# Mutating an antibody Fv against a molybdopterin synthase sulfur carrier subunit

The target is the molybdopterin synthase sulfur carrier subunit from the Terrabacteria group.

Target sequence: MATIRIPTPMRRYTNGERLITVTAGTLAAAIADLDRRFPGVRERLLDGEGQLHRFVSVFVGEEDVRLLQGLETPVDEQTEISIIPAMAGGGH

Starting Fv, numbered sequentially along each chain: VH: EVQLVESGGGLVQPGGSLRLSCAASGFTLSRYAMHWVRQAPGKGLEWVASISGGGRITYYADSVKGRFTISADTSKNTAYLQMNSLRAEDTAVYYCARYSLRRRGGTPIMGAYWGQGTLVTVSS VL: DIQMTQSPSSLSASVGDRVTITCRASQDILNRLAWYQQKPGKAPKLLIYSATSLASGVPSRFSGSRSGTDFTLTISSLQPEDFATYYCQQFGDNGYIITFGQGTKVEIK

All structures and outcomes here are computed predictions, not assay results.

## The light-chain loops at R54 and F55

Trial 1 makes L:L30F, L:R32I and L:F91L (L: and H: mark the binder's light and heavy chains; target residues have no prefix). L:L30 rests on F55 and A86, L:R32 hydrogen-bonds to S57 and the R54 backbone, and L:F91 grazes L67. The set is predicted to weaken binding greatly against the reference, meaning the best design so far. L:F30 adds contact with R54, but L:I32 cannot make arginine's hydrogen bonds, a plausible cost that this trial does not isolate.

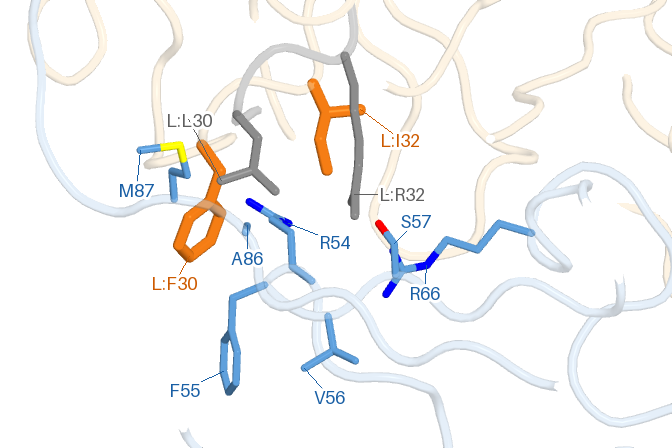
L:L30F and L:R32I near R54, F55 and S57, with old side chains gray, new ones orange and target residues blue. Throughout, dashed lines are the polar contacts of just the one model drawn; the discussion ignores those that don't recur across predictions.

Trial 2 combines L:D28F, L:G95P and L:Y96F. L:D28 has a backbone hydrogen bond to R54, while the other two, in CDR-L3, skim the loop around R66. The predicted direction for binding is downward. L:F28 keeps its bond and reaches F55 and target H92, and L:P95 meets R66, but H:R56 loses its salt bridge to E72. The added packing apparently does not cover the costs.

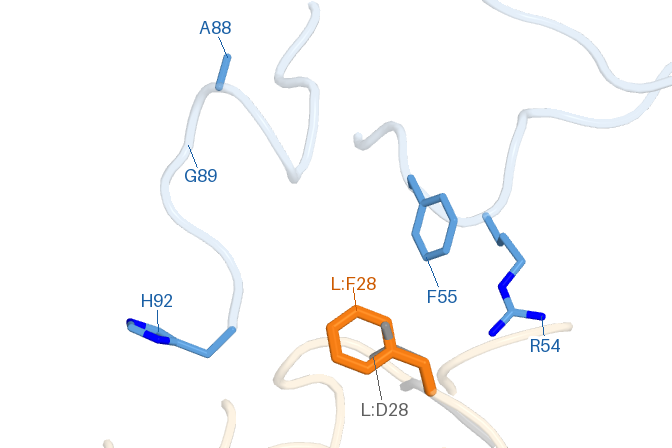
L:D28F beside target residues R54, F55 and H92.

## The heavy-chain loops from F59 to L68

Trial 3 makes H:R103Y and H:P108V in CDR-H3. H:R103 lies on F59 and I84 and pairs its backbone with that of E62; H:P108 has no stable contact. After these mutations, the binder is expected to gain affinity, and it replaces the starting design as the reference. H:Y103 keeps the same contacts, and H:V108 stays off the target. A ring may suit these hydrophobic strand residues, or removing proline may relax the loop.

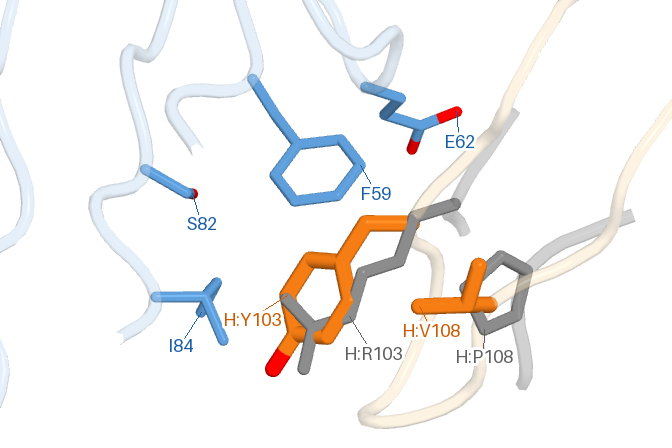
H:R103Y and H:P108V with F59, E62, S82 and I84.

Trial 4 is H:Y32F in CDR-H1, where tyrosine sits against E63 and L68 and hydrogen-bonds to E63. The mutation has essentially no predicted effect on binding and is not kept. Phenylalanine preserves the packing, while the hydrogen bond and the H:R31 salt bridge to E63 disappear. The hydroxyl therefore looks dispensable.

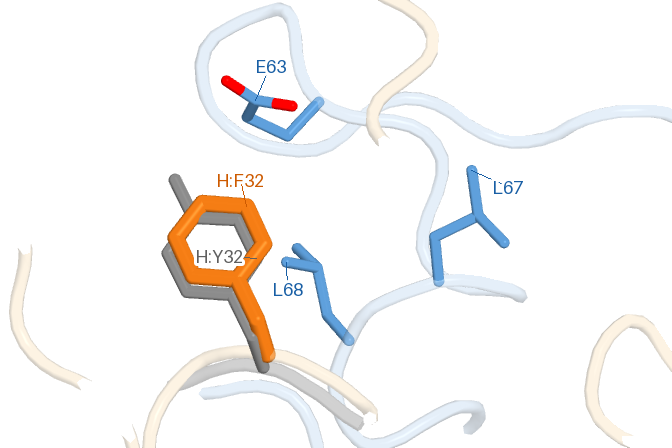
H:Y32F next to E63, L67 and L68.

Trial 5 pairs H:Y99R with H:Y103F. The first tyrosine contacts L67, the second F59 and I84. Computed binding moves sharply downward. H:F103 retains its contacts and adds S82, and H:R99 still touches L67, but L:R32 loses its bond to S57. Putting a charge against leucine is the likelier problem, though neither mutation is tested alone.

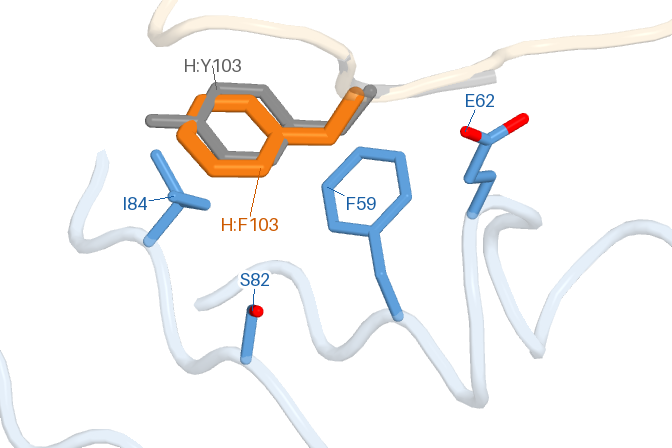
H:Y103F among F59, E62, S82 and I84.

Trial 6 replaces two glycines, with H:G53A and L:G92T. H:G53 in CDR-H2 bonds backbone to backbone with L68, and L:G92 brushes R54. Afterwards, the binder is expected to show a large loss in affinity. H:A53 presses on L68 and Q69 without the backbone bond, and L:T92 finds no lasting contact. The added methyl may obstruct the close approach that glycine allows.

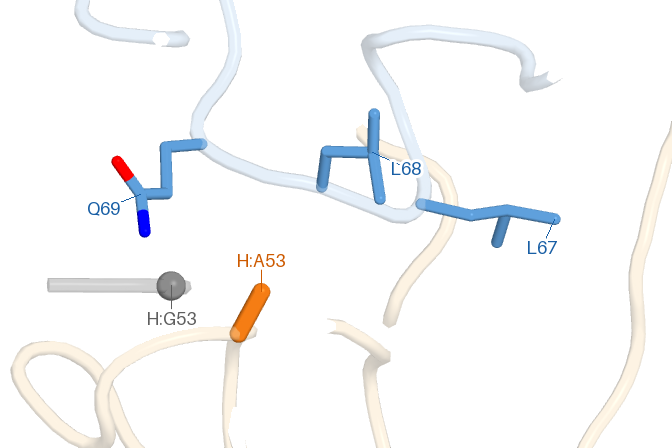
H:G53A beside L67, L68 and Q69.

## The polar contacts at R54, S57 and E62

Trial 7 is L:R32F alone. This arginine bonds to S57 and the R54 backbone, while sitting near the like charge of target R66. The mutation is predicted to weaken binding severely. Phenylalanine only skims these residues, which suggests that the hydrogen bonds are worth more than any relief from charge repulsion.

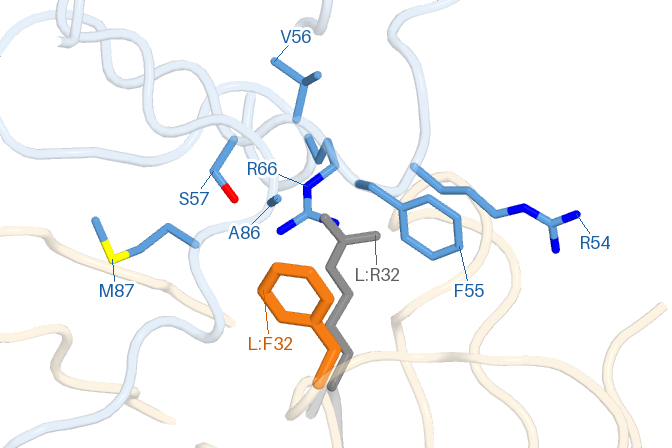
L:R32F with target R54, S57 and R66.

Trial 8 makes H:R102N, at an arginine that forms salt bridges with E62 and E63. The predicted direction is steeply downward. Asparagine keeps only some packing on E62, and the L:R32 bond to S57 also goes. A short, neutral side chain probably cannot serve this pair of carboxylates.

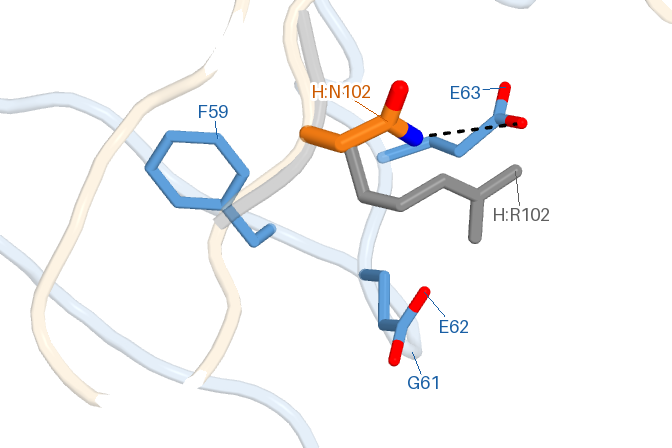
H:R102N facing E62 and E63.

Trial 9 is H:Y103N, replacing the ring that covers F59 and I84. With it, the binder is expected to fall far below the reference in affinity. H:N103 holds F59 and the backbone bond to E62 but misses I84, and neighboring H:R102 loses its bridge to E63. Asparagine may be too small to fill the site and steady the loop.

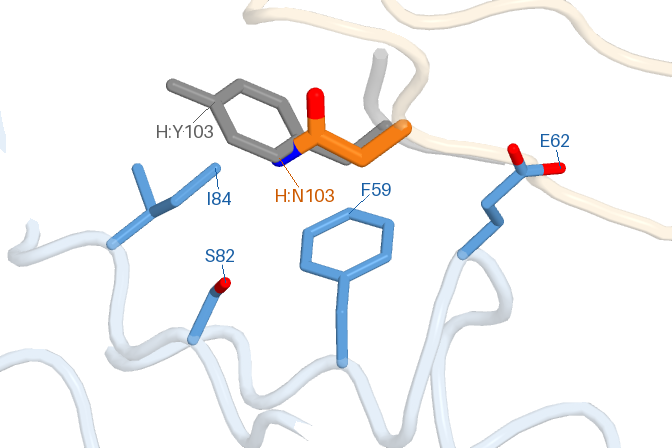
H:Y103N with F59, E62 and I84.

Trial 10 joins L:D28A to L:G92L. Both old residues meet R54, the aspartate through a backbone hydrogen bond and the glycine only faintly. The pair greatly weakens modelled binding. L:L92 settles against R54 and F55, but positions L:28 and L:32 both lose their bonds to R54. The leucine may crowd that network, although the alanine could contribute too.

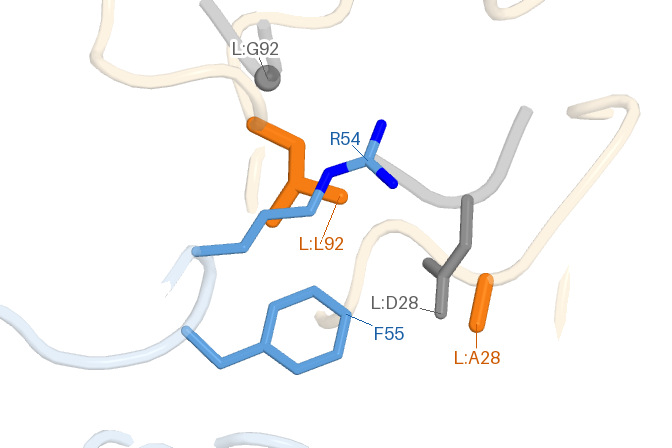
L:G92L and L:D28A around R54 and F55.

Trial 11 returns to the tyrosine over F59 and I84 with H:Y103K. Predicted binding stays about level, so the reference keeps tyrosine. Lysine gives up I84 but lies along F59 and E62, with the backbone bond intact. An aromatic ring thus seems optional: a long aliphatic chain with a positive charge near E62 may compensate in a way asparagine cannot.

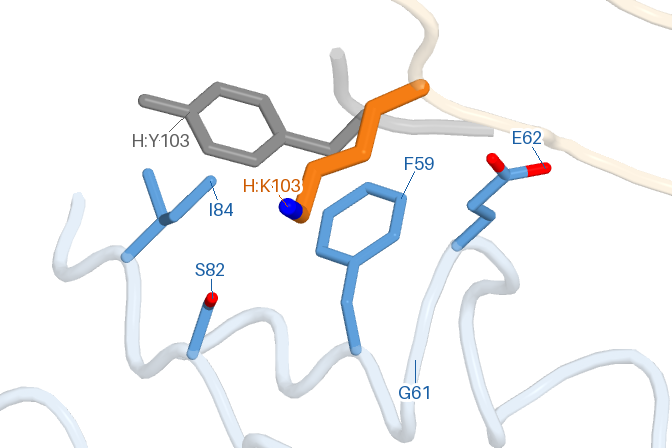
H:Y103K beside F59, E62 and I84.

## The L67 to Q69 loop and the surrounding contacts

Trial 12 takes H:G53A by itself, at the glycine bonded to the L68 backbone. After this mutation, a large loss in affinity is predicted. The variant has no reliably modelled binding position, so its contacts cannot be read. Still, this one methyl is enough for a drop as severe in kind as that in trial 6, perhaps through crowding or restricted backbone angles.

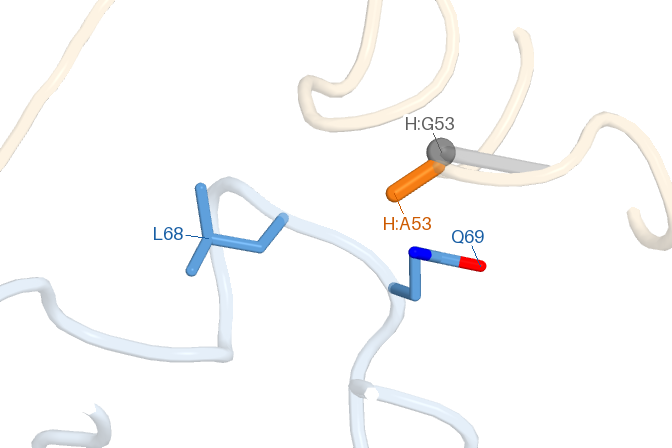
H:G53A laid onto the earlier design's pose, with L68 and Q69.

Trial 13 combines H:G53A, H:R102K and L:L30F. In the reference, these positions respectively bond to L68, bridge E62 and E63, and touch F55 and A88. Together the mutations are predicted to weaken binding greatly. H:A53 trades its L68 bond for one to Q69, H:K102 touches E63 without either salt bridge, and L:F30 spreads over R54, F55, A86 and M87. The alanine could explain the loss alone, so the other two are hard to judge.

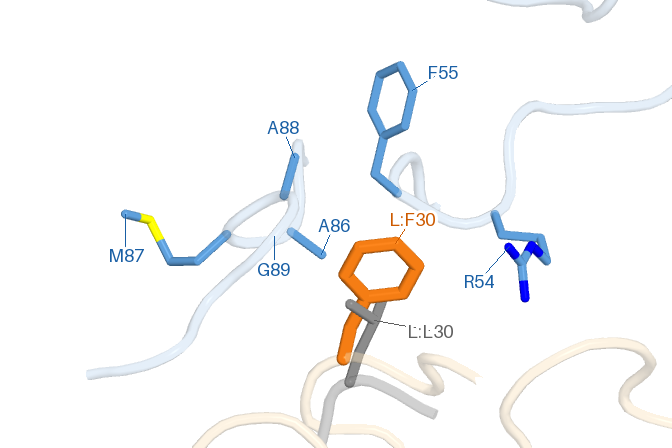
L:L30F with R54, F55, A86 and M87.

Trial 14 makes H:Y32F, H:S52D and L:N94S. H:Y32 contacts E63 and L68, H:S52 grazes L68, and L:N94 has no regular partner. The computed direction is upward, and all three enter the reference. H:F32 keeps its packing, H:D52 lightly meets L68 and Q69, and L:S94 brushes target R66. Elsewhere, H:L101 gains L67 and H:Y103 gains S82. Since H:Y32F alone is neutral, the benefit probably needs at least one of the others, perhaps to reseat the loops.

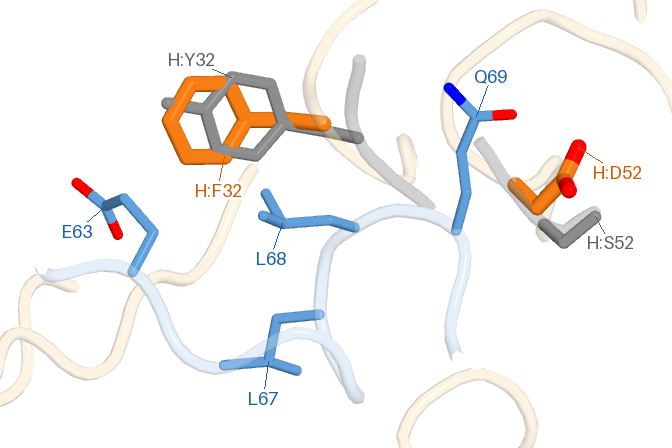
H:Y32F and H:S52D with E63, L67, L68 and Q69.

## CDR-H3, CDR-L3 and the rim

Trial 15 brings H:L101R, H:R104I and L:R32F. H:L101 touches L67 and bonds to the D64 backbone, H:R104 forms a salt bridge with E62, and L:R32 bonds to the R54 backbone. The resulting binder is expected to lose much of its affinity. H:R101 gains a salt bridge to D64 and a bond to S57, but H:I104 forfeits the E62 bridge and L:F32 the R54 bond. L:R32F, already costly alone, may mask any benefit from the new arginine.

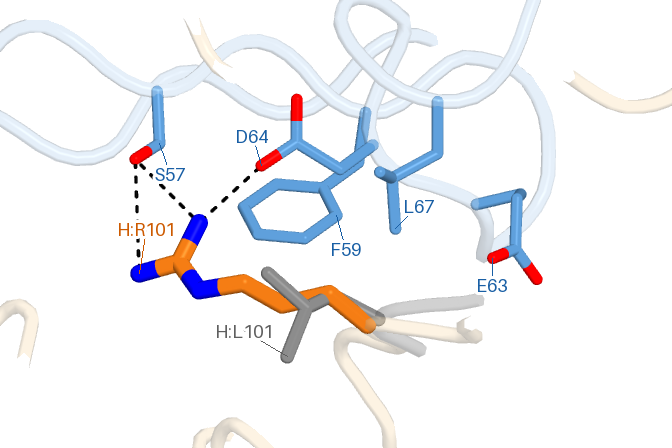
H:L101R among S57, F59, E63, D64 and L67.

Trial 16 makes H:F32H, H:Y103I and L:G95R. H:F32 lies against E63 and L68, H:Y103 covers F59, S82 and I84, and L:G95 skims target R66 and L67. The combination sharply weakens predicted binding. No dependable arrangement of the complex emerges, so contacts cannot explain the result.

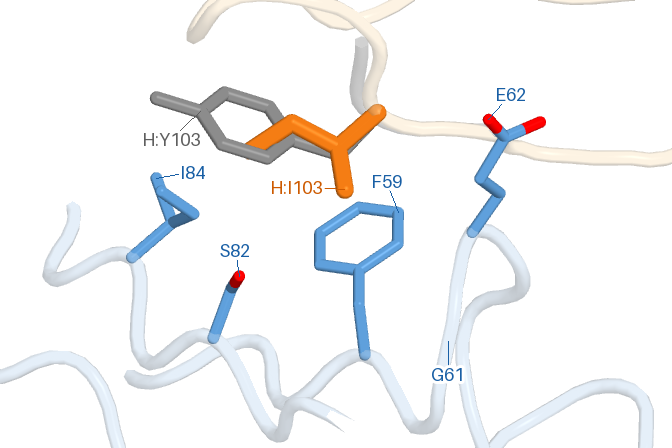
H:Y103I with F59, E62, S82 and I84.

Trial 17 is L:I98H, at a CDR-L3 position without a persistent target contact. Predicted binding moves upward, and this becomes the reference. Histidine only grazes L67, while H:G54 gains a backbone hydrogen bond to Q69. So little direct contact hardly explains the gain, and an indirect effect on how the loops sit is plausible.

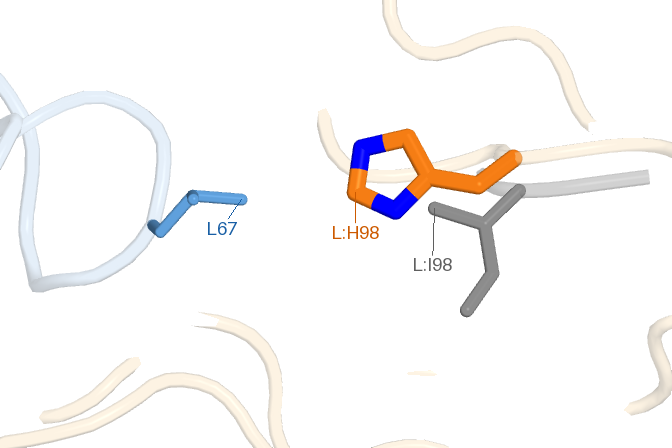
L:I98H near L67.

Trial 18 combines H:G54I, L:L30F and L:N31D. H:G54 holds the bond to Q69, L:L30 rests on R54, F55 and A88, and L:N31 just reaches target H92. After these mutations, affinity is expected to drop far below the reference. L:D31 meets M87 and L:F30 loses A88, while the Q69 bond and the neighboring H:G53 bond to L68 both vanish. A branched residue may distort the glycine turn, though the light-chain mutations could share the blame.

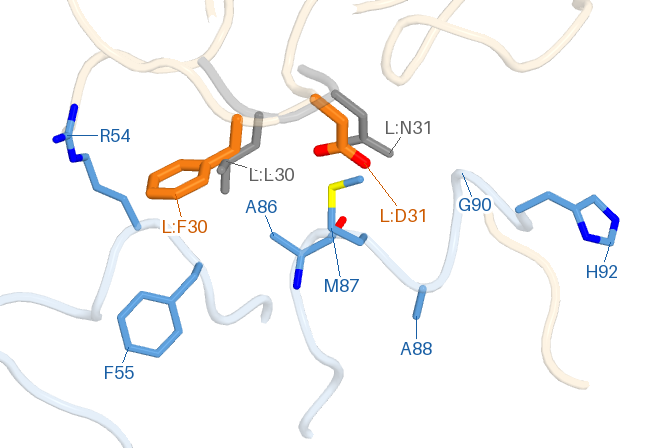
L:L30F and L:N31D with target R54, F55, M87, A88 and H92.

## The whole interface

The overall best is the design from trial 17, predicted to bind far better than the start. It carries H:Y32F, H:S52D, H:R103Y, H:P108V, L:N94S and L:I98H.

Final sequence: VH: EVQLVESGGGLVQPGGSLRLSCAASGFTLSRFAMHWVRQAPGKGLEWVASIDGGGRITYYADSVKGRFTISADTSKNTAYLQMNSLRAEDTAVYYCARYSLRYRGGTVIMGAYWGQGTLVTVSS VL: DIQMTQSPSSLSASVGDRVTITCRASQDILNRLAWYQQKPGKAPKLLIYSATSLASGVPSRFSGSRSGTDFTLTISSLQPEDFATYYCQQFGDSGYIHTFGQGTKVEIK

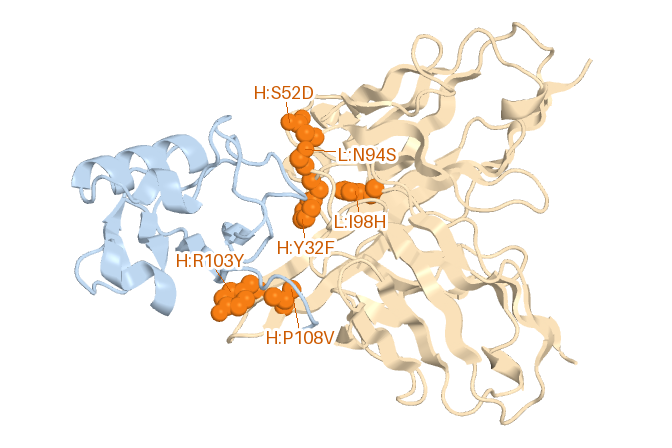
The final complex, with the target pale blue, the binder pale orange and side chains that differ from the start as orange spheres.

The predictions favor a CDR-H3 that pairs its backbone with E62 and D64 and offers positive charge to E62 and E63. Arginine at H:102 has direct support, while H:R104 is changed only alongside other mutations. At H:103 they favor a side chain long enough to lie across F59, with tyrosine and lysine about equal and asparagine much poorer.

Along L67 to Q69, they favor close backbone contact through H:A33, H:G53 and H:G54, flanked by aromatic packing from H:Y99 and either tyrosine or phenylalanine at H:32. On the light chain, they favor L:R32 as a hydrogen-bond donor to S57 and the R54 backbone, despite target R66 nearby. Positions with little direct contact also deserve attention, as L:I98H and the set containing H:S52D and L:N94S show.

The predictions argue against enlarging H:G53, making L:32 hydrophobic, or putting a short, neutral residue at H:102. Every design with L:L30F also fares poorly, though it never appears alone. Extra packing repeatedly fails to raise predicted affinity when the hydrogen bonds to R54 or L68 are lost along the way.